# Minibinder mutations against a receiver domain protein

The target is the Cyclic-phosphate processing Receiver domain-containing protein from a marine sediment metagenome.

Target sequence: MLVFILEDDPVRMEKFIRELSCDEIHHVETVDAGKELLLKNKYDLLLLDHDLGGEQMVDSWKQNTGYQLAKFIPKTQNKDTPCITHTCNPAGADNILSVLPHAIKVPFPSLNIAAIGEFVEQHKQGM

Starting binder sequence: QRSRRAAGGVVNEEVDEAFREFYDLLEGGASDEVIDAAMERYREEFPDQYEDLVRFYRRYRRRLQ

All structures and binding changes described here are computed predictions rather than measurements.

## Variant 1

In which direction does mutating binder asparagine 12 to glycine, tyrosine 42 to arginine and arginine 55 to tryptophan push predicted binding?

Result: Sharply downward, so the starting design remains the baseline. There, binder Asn12 pairs backbones with target Ser110, Tyr42 grazes target Pro109, and Arg55 forms a salt bridge with target Asp9 while resting on target Val11. The variant cannot be placed reliably, and no single mutation can be blamed.

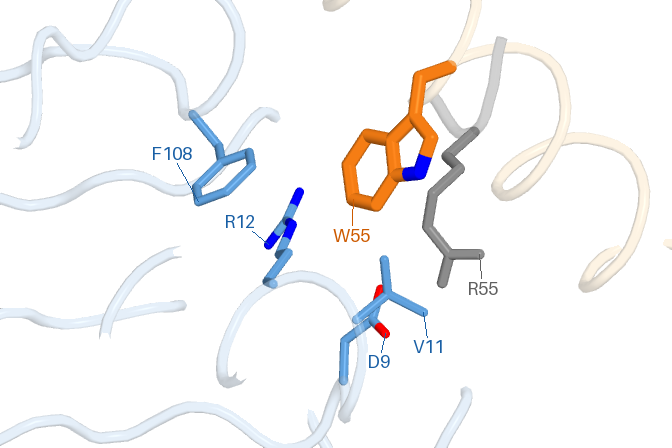
Binder arginine 55 to tryptophan, with the old side chain gray, the new one orange, and target Asp9, Val11, Arg12 and Phe108 blue. In every panel, a dashed line is a polar contact in that particular model; the description keeps to bonds found in a majority of the models.

## Variant 2

Does mutating binder arginine 55 to glutamate, arginine 59 to asparagine and arginine 63 to leucine sacrifice predicted binding strength?

Result: Yes, a great deal, and the baseline stands. Binder Arg55 and Arg59 originally form salt bridges with target Asp9, while Arg63 lies against target Met57. No dependable pose emerges, but removing both positive charges near Asp9 and adding a negative one plausibly turns attraction into repulsion.

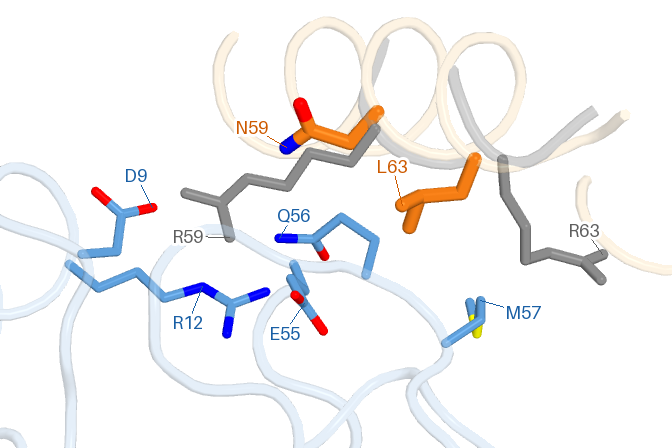
Binder arginine 63 to leucine and arginine 59 to asparagine, overlaid on the baseline pose near target Asp9, Gln56 and Met57.

## Variant 3

Does mutating binder arginine 55 to lysine tighten or loosen the modelled complex?

Result: It loosens the complex and is discarded. Lysine keeps the charge that pairs with target Asp9, yet the binder's placement becomes uncertain. Positive charge alone therefore seems insufficient at this position.

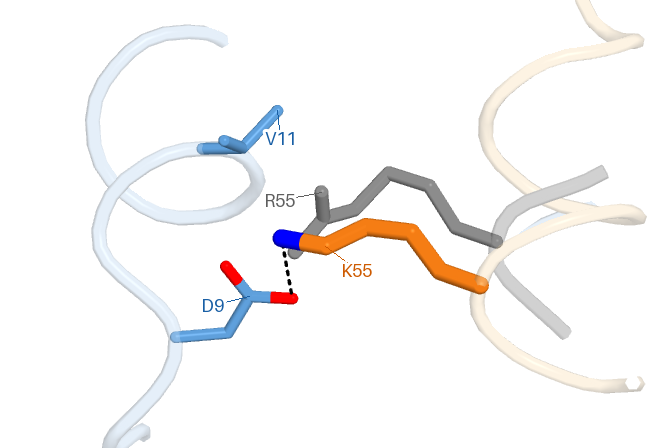
Binder arginine 55 to lysine, beside target Asp9 and Val11.

## Variant 4

Which way does mutating binder arginine 5 to tyrosine move predicted binding?

Result: Essentially nowhere, and the baseline stays. Neither side chain at this position in the binder's first helix contacts the target consistently, which probably explains the indifference.

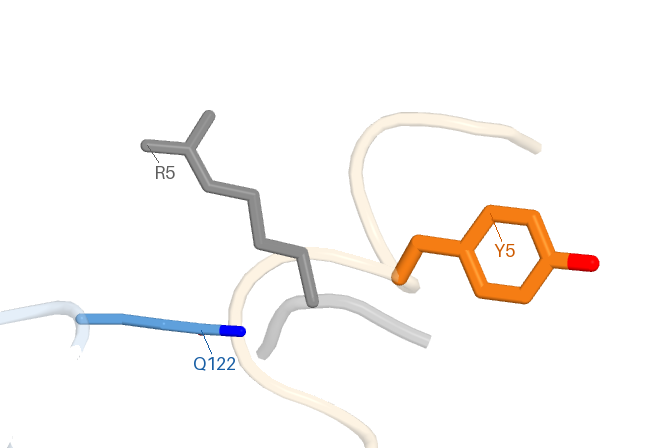
Binder arginine 5 to tyrosine, with target Gln122.

## Variant 5

Is predicted strength sacrificed by mutating binder aspartate 16 to asparagine, aspartate 52 to asparagine and phenylalanine 56 to histidine?

Result: Yes, heavily, so none is kept. In the baseline, binder Asp16 hydrogen-bonds to target Ser110, Asp52 forms a salt bridge with target Lys15, and Phe56 covers target Met57 and Cys88. Losing the charge pair or making the ring more polar could hurt, but the variant offers no trustworthy pose to inspect.

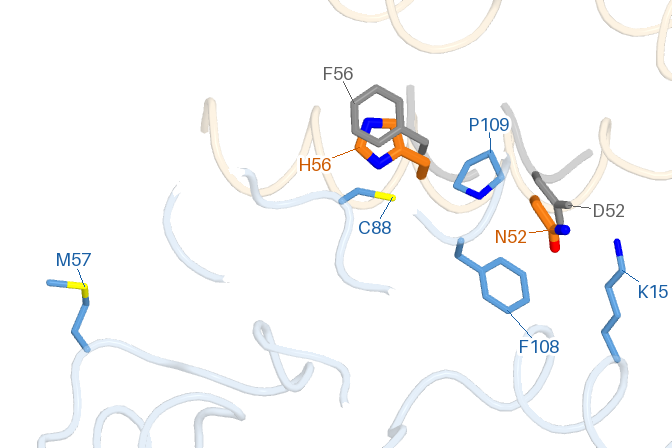
Binder aspartate 52 to asparagine and phenylalanine 56 to histidine, with target Lys15, Met57, Cys88, Phe108 and Pro109.

## Variant 6

In the model, does mutating binder arginine 55 to histidine tighten or loosen the complex?

Result: It tightens the complex, and His55 joins the baseline. The salt bridge to target Asp9 becomes a hydrogen bond, and the ring sits against target Asp9 and Val11. Given the lysine result, a compact hydrogen-bonding group appears to suit this spot better than a long, flexible cation.

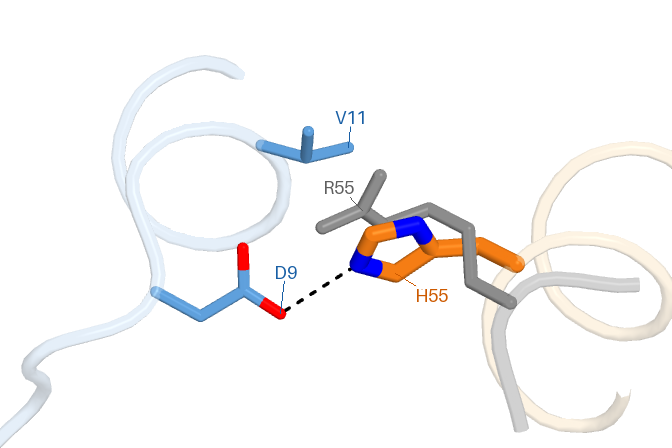
Binder arginine 55 to histidine, beside target Asp9 and Val11.

## Variant 7

In which direction does mutating binder valine 11 to tryptophan push computed binding?

Result: Steeply downward, so valine stays. Binder Val11 lies in a loop against target Val106. With tryptophan, the binder finds no convincing placement, suggesting that the double ring is too bulky here.

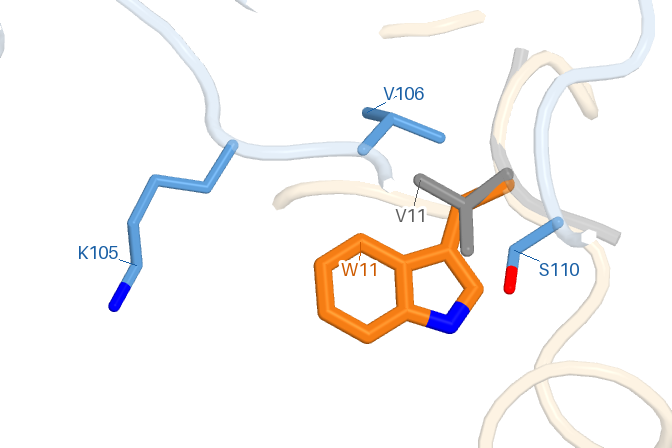
Binder valine 11 to tryptophan, near target Lys105, Val106 and Ser110.

## Variant 8

Does mutating binder arginine 2, phenylalanine 19 and arginine 20 each to leucine sacrifice predicted strength?

Result: Yes, severely, and the baseline holds. Binder Phe19 spans target Cys88, Pro107 and Pro109, whereas Leu19 reaches only the prolines. Binder position 20 loses a faint touch on target Pro107, and position 2 has no stable contact either way. Reduced coverage by Leu19 may contribute to the drop, which comes despite a new contact between binder Ala7 and target Phe119.

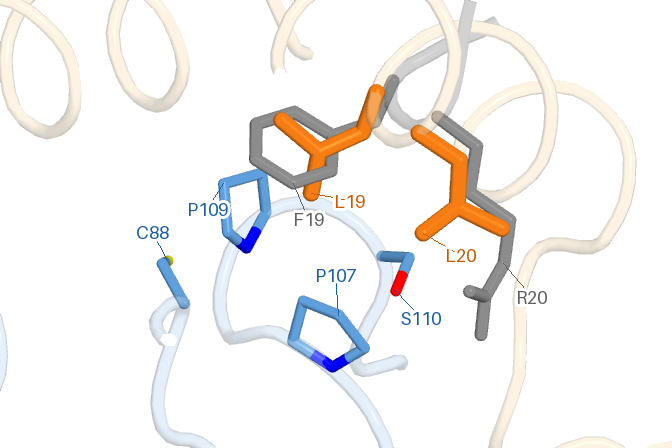
Binder phenylalanine 19 to leucine and arginine 20 to leucine, with target Cys88, Pro107 and Pro109.

## Variant 9

Does mutating binder valine 11 to leucine, glutamate 17 to aspartate and arginine 63 to serine tighten or loosen the modelled complex?

Result: It tightens the complex, and all three carry forward. Binder Leu11 still meets target Val106, position 17 remains without a steady partner, and Ser63 keeps target Gln56 but releases Met57. Binder Asp52 also gains packing against target Lys15. Leucine may fill its space better, though the contacts do not single out a cause.

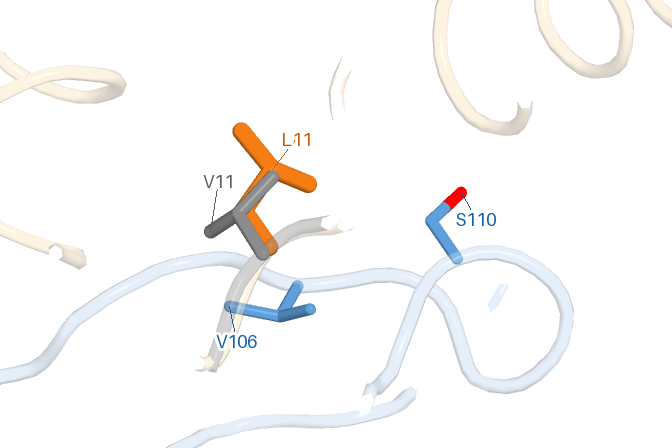
Binder valine 11 to leucine, near target Val106 and Ser110.

## Variant 10

Which way does predicted binding move on mutating binder valine 10 to serine, aspartate 16 to phenylalanine and serine 63 to proline?

Result: Far downward, leaving the baseline in place. Binder Val10 normally pairs backbones with target Asn112 and nestles among target Ile84, Ala115, Ile116 and Phe119, a nonpolar patch that serine probably suits poorly. Binder Phe16 cannot reproduce aspartate's hydrogen bond to target Ser110, and Pro63 may distort the helix beside target Gln56. Without a reliable pose, all three remain suspects.

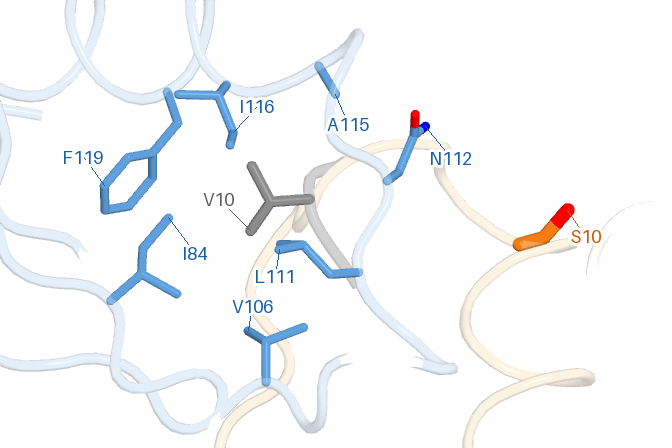
Binder valine 10 to serine, overlaid on the baseline pose among target Ile84, Asn112, Ala115, Ile116 and Phe119.

## Variant 11

Does mutating binder serine 3 to asparagine sacrifice predicted binding strength?

Result: No, predicted strength improves, and Asn3 enters the baseline. Serine only brushes target Ile104. Asparagine lies against target Ile104 and Lys105 and hydrogen-bonds to the Lys105 backbone. Its longer reach seems to anchor the binder's first helix, although binder Asp52 loses its packing against target Lys15.

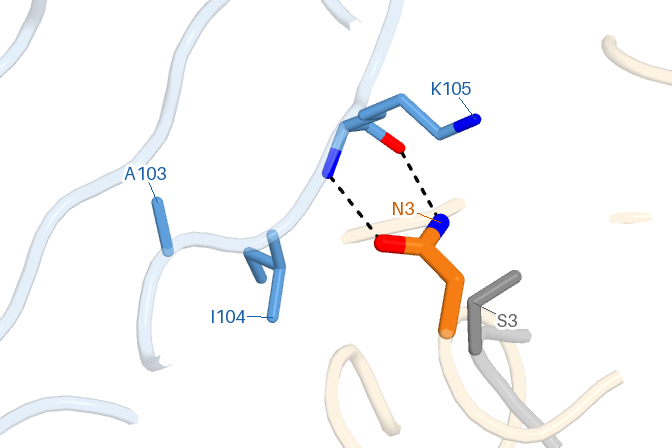
Binder serine 3 to asparagine, beside target Ala103, Ile104 and Lys105.

## Variant 12

In the model, does mutating binder asparagine 12 to serine, aspartate 52 to asparagine and arginine 59 to glutamate tighten or loosen the complex?

Result: It loosens the complex, so the baseline stays. Binder Ser12 preserves the backbone bond to target Ser110, but Asn52 replaces the salt bridge to target Lys15 with a hydrogen bond. Binder Glu59 gains a salt bridge with target Arg12 while placing negative charge beside target Asp9, arginine's former partner. Either charge change could account for the loss.

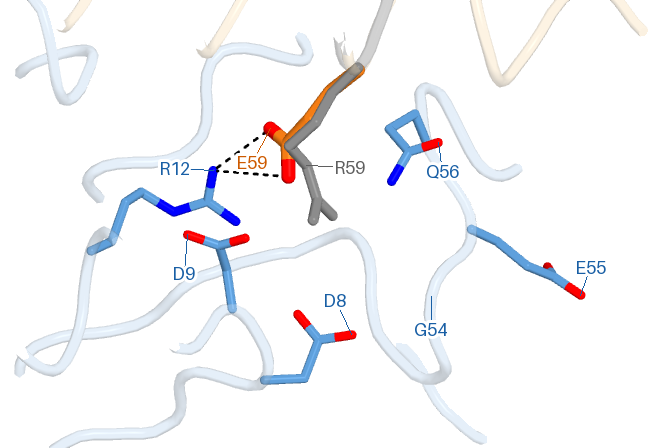
Binder arginine 59 to glutamate, near target Asp8, Asp9, Arg12 and Gln56.

## Variant 13

In which direction does mutating binder arginine 59 to lysine push predicted binding?

Result: It stays roughly put, and Arg59 is retained. Like arginine, lysine forms a salt bridge with target Asp9, touches target Gln56 and sits near the positive target Arg12. Unlike binder position 55, this site appears to accept either cation equally well.

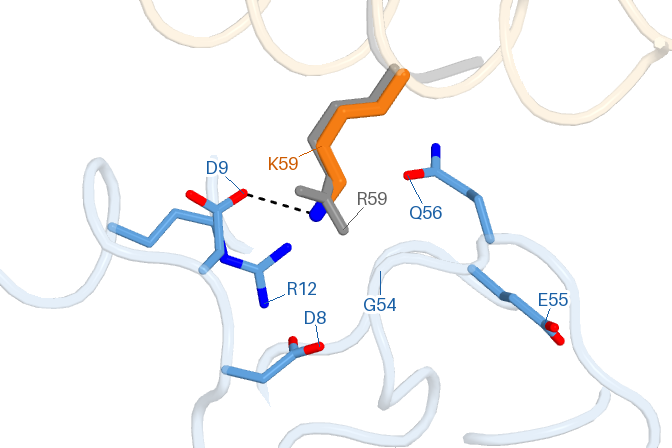
Binder arginine 59 to lysine, near target Asp8, Asp9, Arg12 and Gln56.

## Variant 14

Is computed strength sacrificed by mutating binder valine 10 to threonine, leucine 11 to phenylalanine and serine 63 to alanine?

Result: Yes, by a wide margin, and the variant is dropped. The contacts do not explain why: binder Thr10 keeps target Asn112, Ala115, Ile116 and Phe119, Phe11 keeps target Val106, and Ala63 keeps target Gln56. A hydroxyl in a nonpolar patch or a ring crowding the loop might carry a hidden cost.

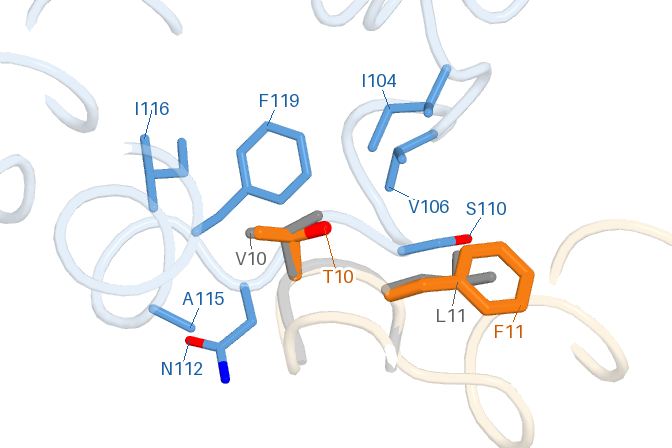
Binder valine 10 to threonine and leucine 11 to phenylalanine, with target Val106, Asn112, Ile116 and Phe119.

## Variant 15

Does mutating binder asparagine 3 to leucine tighten or loosen the modelled complex?

Result: It loosens the complex, so Asn3 stays. Leucine is similar in size, but its side chain cannot hydrogen-bond to the target Lys105 backbone, and the packing against target Ile104 and Lys105 disappears too. The polar amide probably holds this contact together.

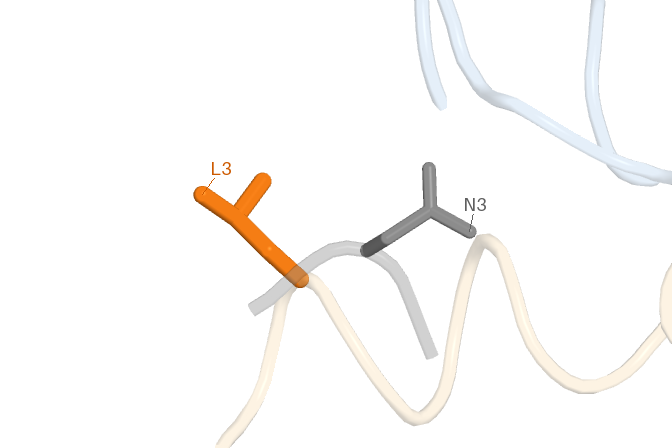
Binder asparagine 3 to leucine, with the old binder overlaid on the new pose and no target residue close enough to draw.

## Variant 16

Which way does mutating binder alanine 6 to leucine, leucine 11 to tyrosine and asparagine 12 to serine push predicted binding?

Result: Strongly downward, and none is adopted. Binder Tyr11 touches target Ser110 as well as Val106, but Ser12 loses the backbone bond to target Ser110. Binder Leu6 skims target Gln122 instead of Ile104 and Phe119. Elsewhere, binder Asn3 loses its hold and Arg20 approaches the like-charged target Lys105. Added bulk may displace the binder's loop and first helix.

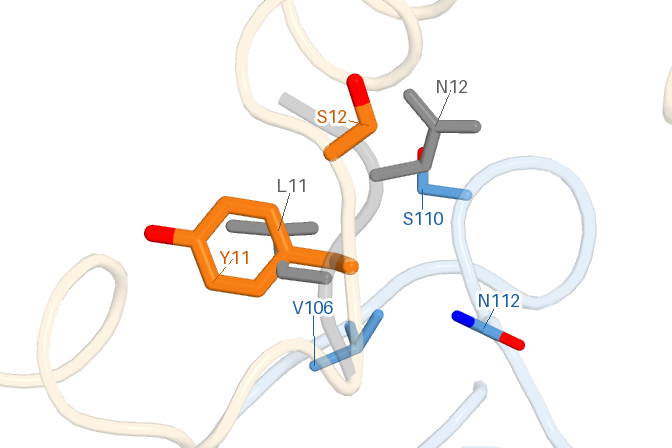
Binder leucine 11 to tyrosine and asparagine 12 to serine, with target Val106, Ser110 and Asn112.

## Variant 17

Does mutating binder valine 15 to alanine sacrifice predicted strength?

Result: Yes, predicted strength falls, and valine remains. Both residues only graze target Pro109 and Ser110, and binder Asp52 regains packing against target Lys15, so the contacts leave the loss unexplained. Valine's extra bulk may support the local shape.

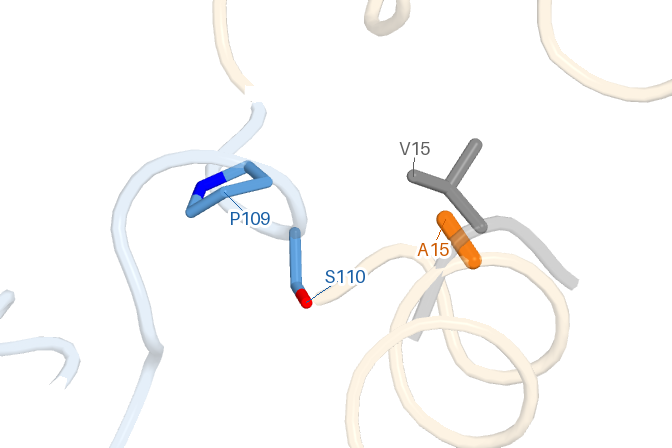
Binder valine 15 to alanine, beside target Pro109 and Ser110.

## Variant 18

In the model, does mutating binder aspartate 16 to alanine, tyrosine 23 to leucine and histidine 55 to asparagine tighten or loosen the complex?

Result: It tightens the complex, and all three enter the baseline. Binder Ala16 gives up the hydrogen bond to target Ser110, but binder Asn12 and Val15 now settle against that serine, with Val15 also meeting target Pro109. Binder Leu23 retains target Met57 and Pro90, while Asn55 keeps the hydrogen bond to target Asp9 and contact with target Val11. Binder Arg59 no longer sits close to target Arg12. Closer packing and less repulsion may both help, but no mutation earns the credit alone.

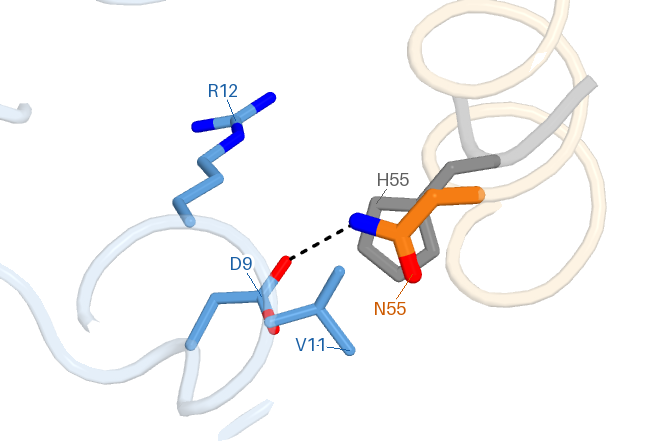
Binder histidine 55 to asparagine, near target Asp9, Val11 and Arg12.

## Variant 19

In which direction does mutating binder arginine 2 to asparagine, asparagine 3 to glutamine and arginine 20 to glutamate push predicted binding?

Result: Downward, so the baseline stands. Binder Gln3 hydrogen-bonds to the backbones of target Ala103 and Lys105 and touches target Leu97 and Ile104. The binder's fourth helix gains contacts with target Gly54 and Gln56 but loses one with Glu55. Binder position 20 leaves target Pro90, and position 2 loses its light touch on target Pro101. These losses, or the shift toward negative charge, may outweigh the gains.

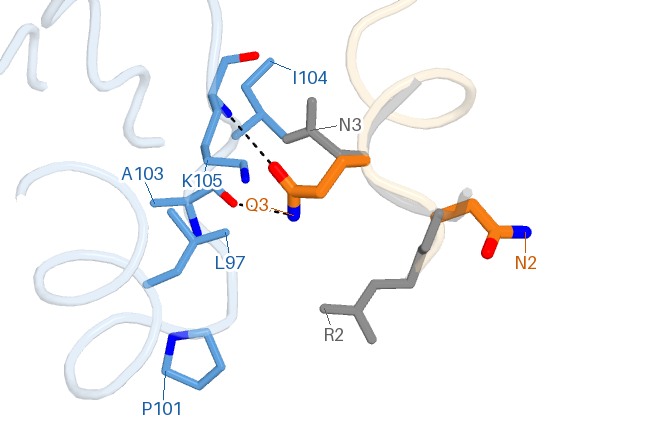
Binder asparagine 3 to glutamine and arginine 2 to asparagine, with target Leu97, Pro101, Ala103, Ile104 and Lys105.

## What the predictions favor

Variant 18 is the overall best, with predicted binding far better than at the start. It carries the new binder residues Asn3, Leu11, Ala16, Asp17, Leu23, Asn55 and Ser63.

Final binder sequence: QRNRRAAGGVLNEEVADAFREFLDLLEGGASDEVIDAAMERYREEFPDQYEDLVNFYRRYRRSLQ

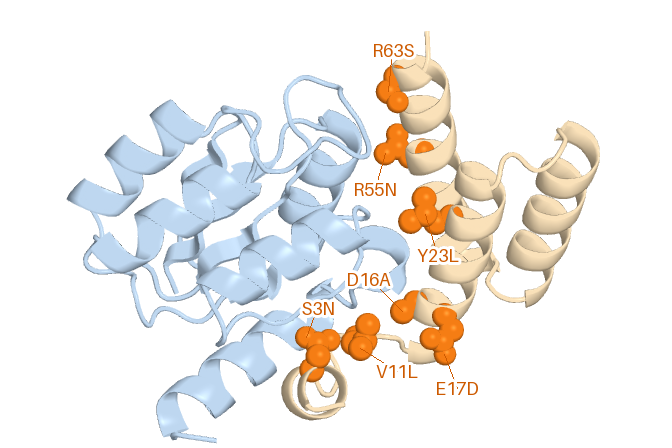
The whole final complex, with the target pale blue, the binder pale orange and side chains that differ from the start as orange spheres.

Near the binder's N-terminus, the predictions favor asparagine at position 3, reaching the target Lys105 backbone, and a loop that pairs backbones with target Ser110 and Asn112. That loop does best with aliphatic side chains: Val10 against target Ala115, Ile116 and Phe119, and Leu11 against target Val106.

In the middle of the interface, they favor nonpolar coverage of target Met57, Cys88, Pro90, Pro107 and Pro109, shared among binder Val15, Phe19, Leu23, Phe56 and Tyr60. At the charged edge, they favor binder Asp52 opposite target Lys15, with two binder partners for target Asp9: a compact hydrogen-bonding residue at 55, and arginine or lysine at 59.

Single mutations argue against leucine at binder position 3, tryptophan at 11, alanine at 15 and lysine at 55. More tentatively, because the mutations come in groups, the predictions discourage polar residues at 10, other aromatics at 11, replacing the phenylalanines at 19 and 56, and removing or reversing the charges at 52 and 59.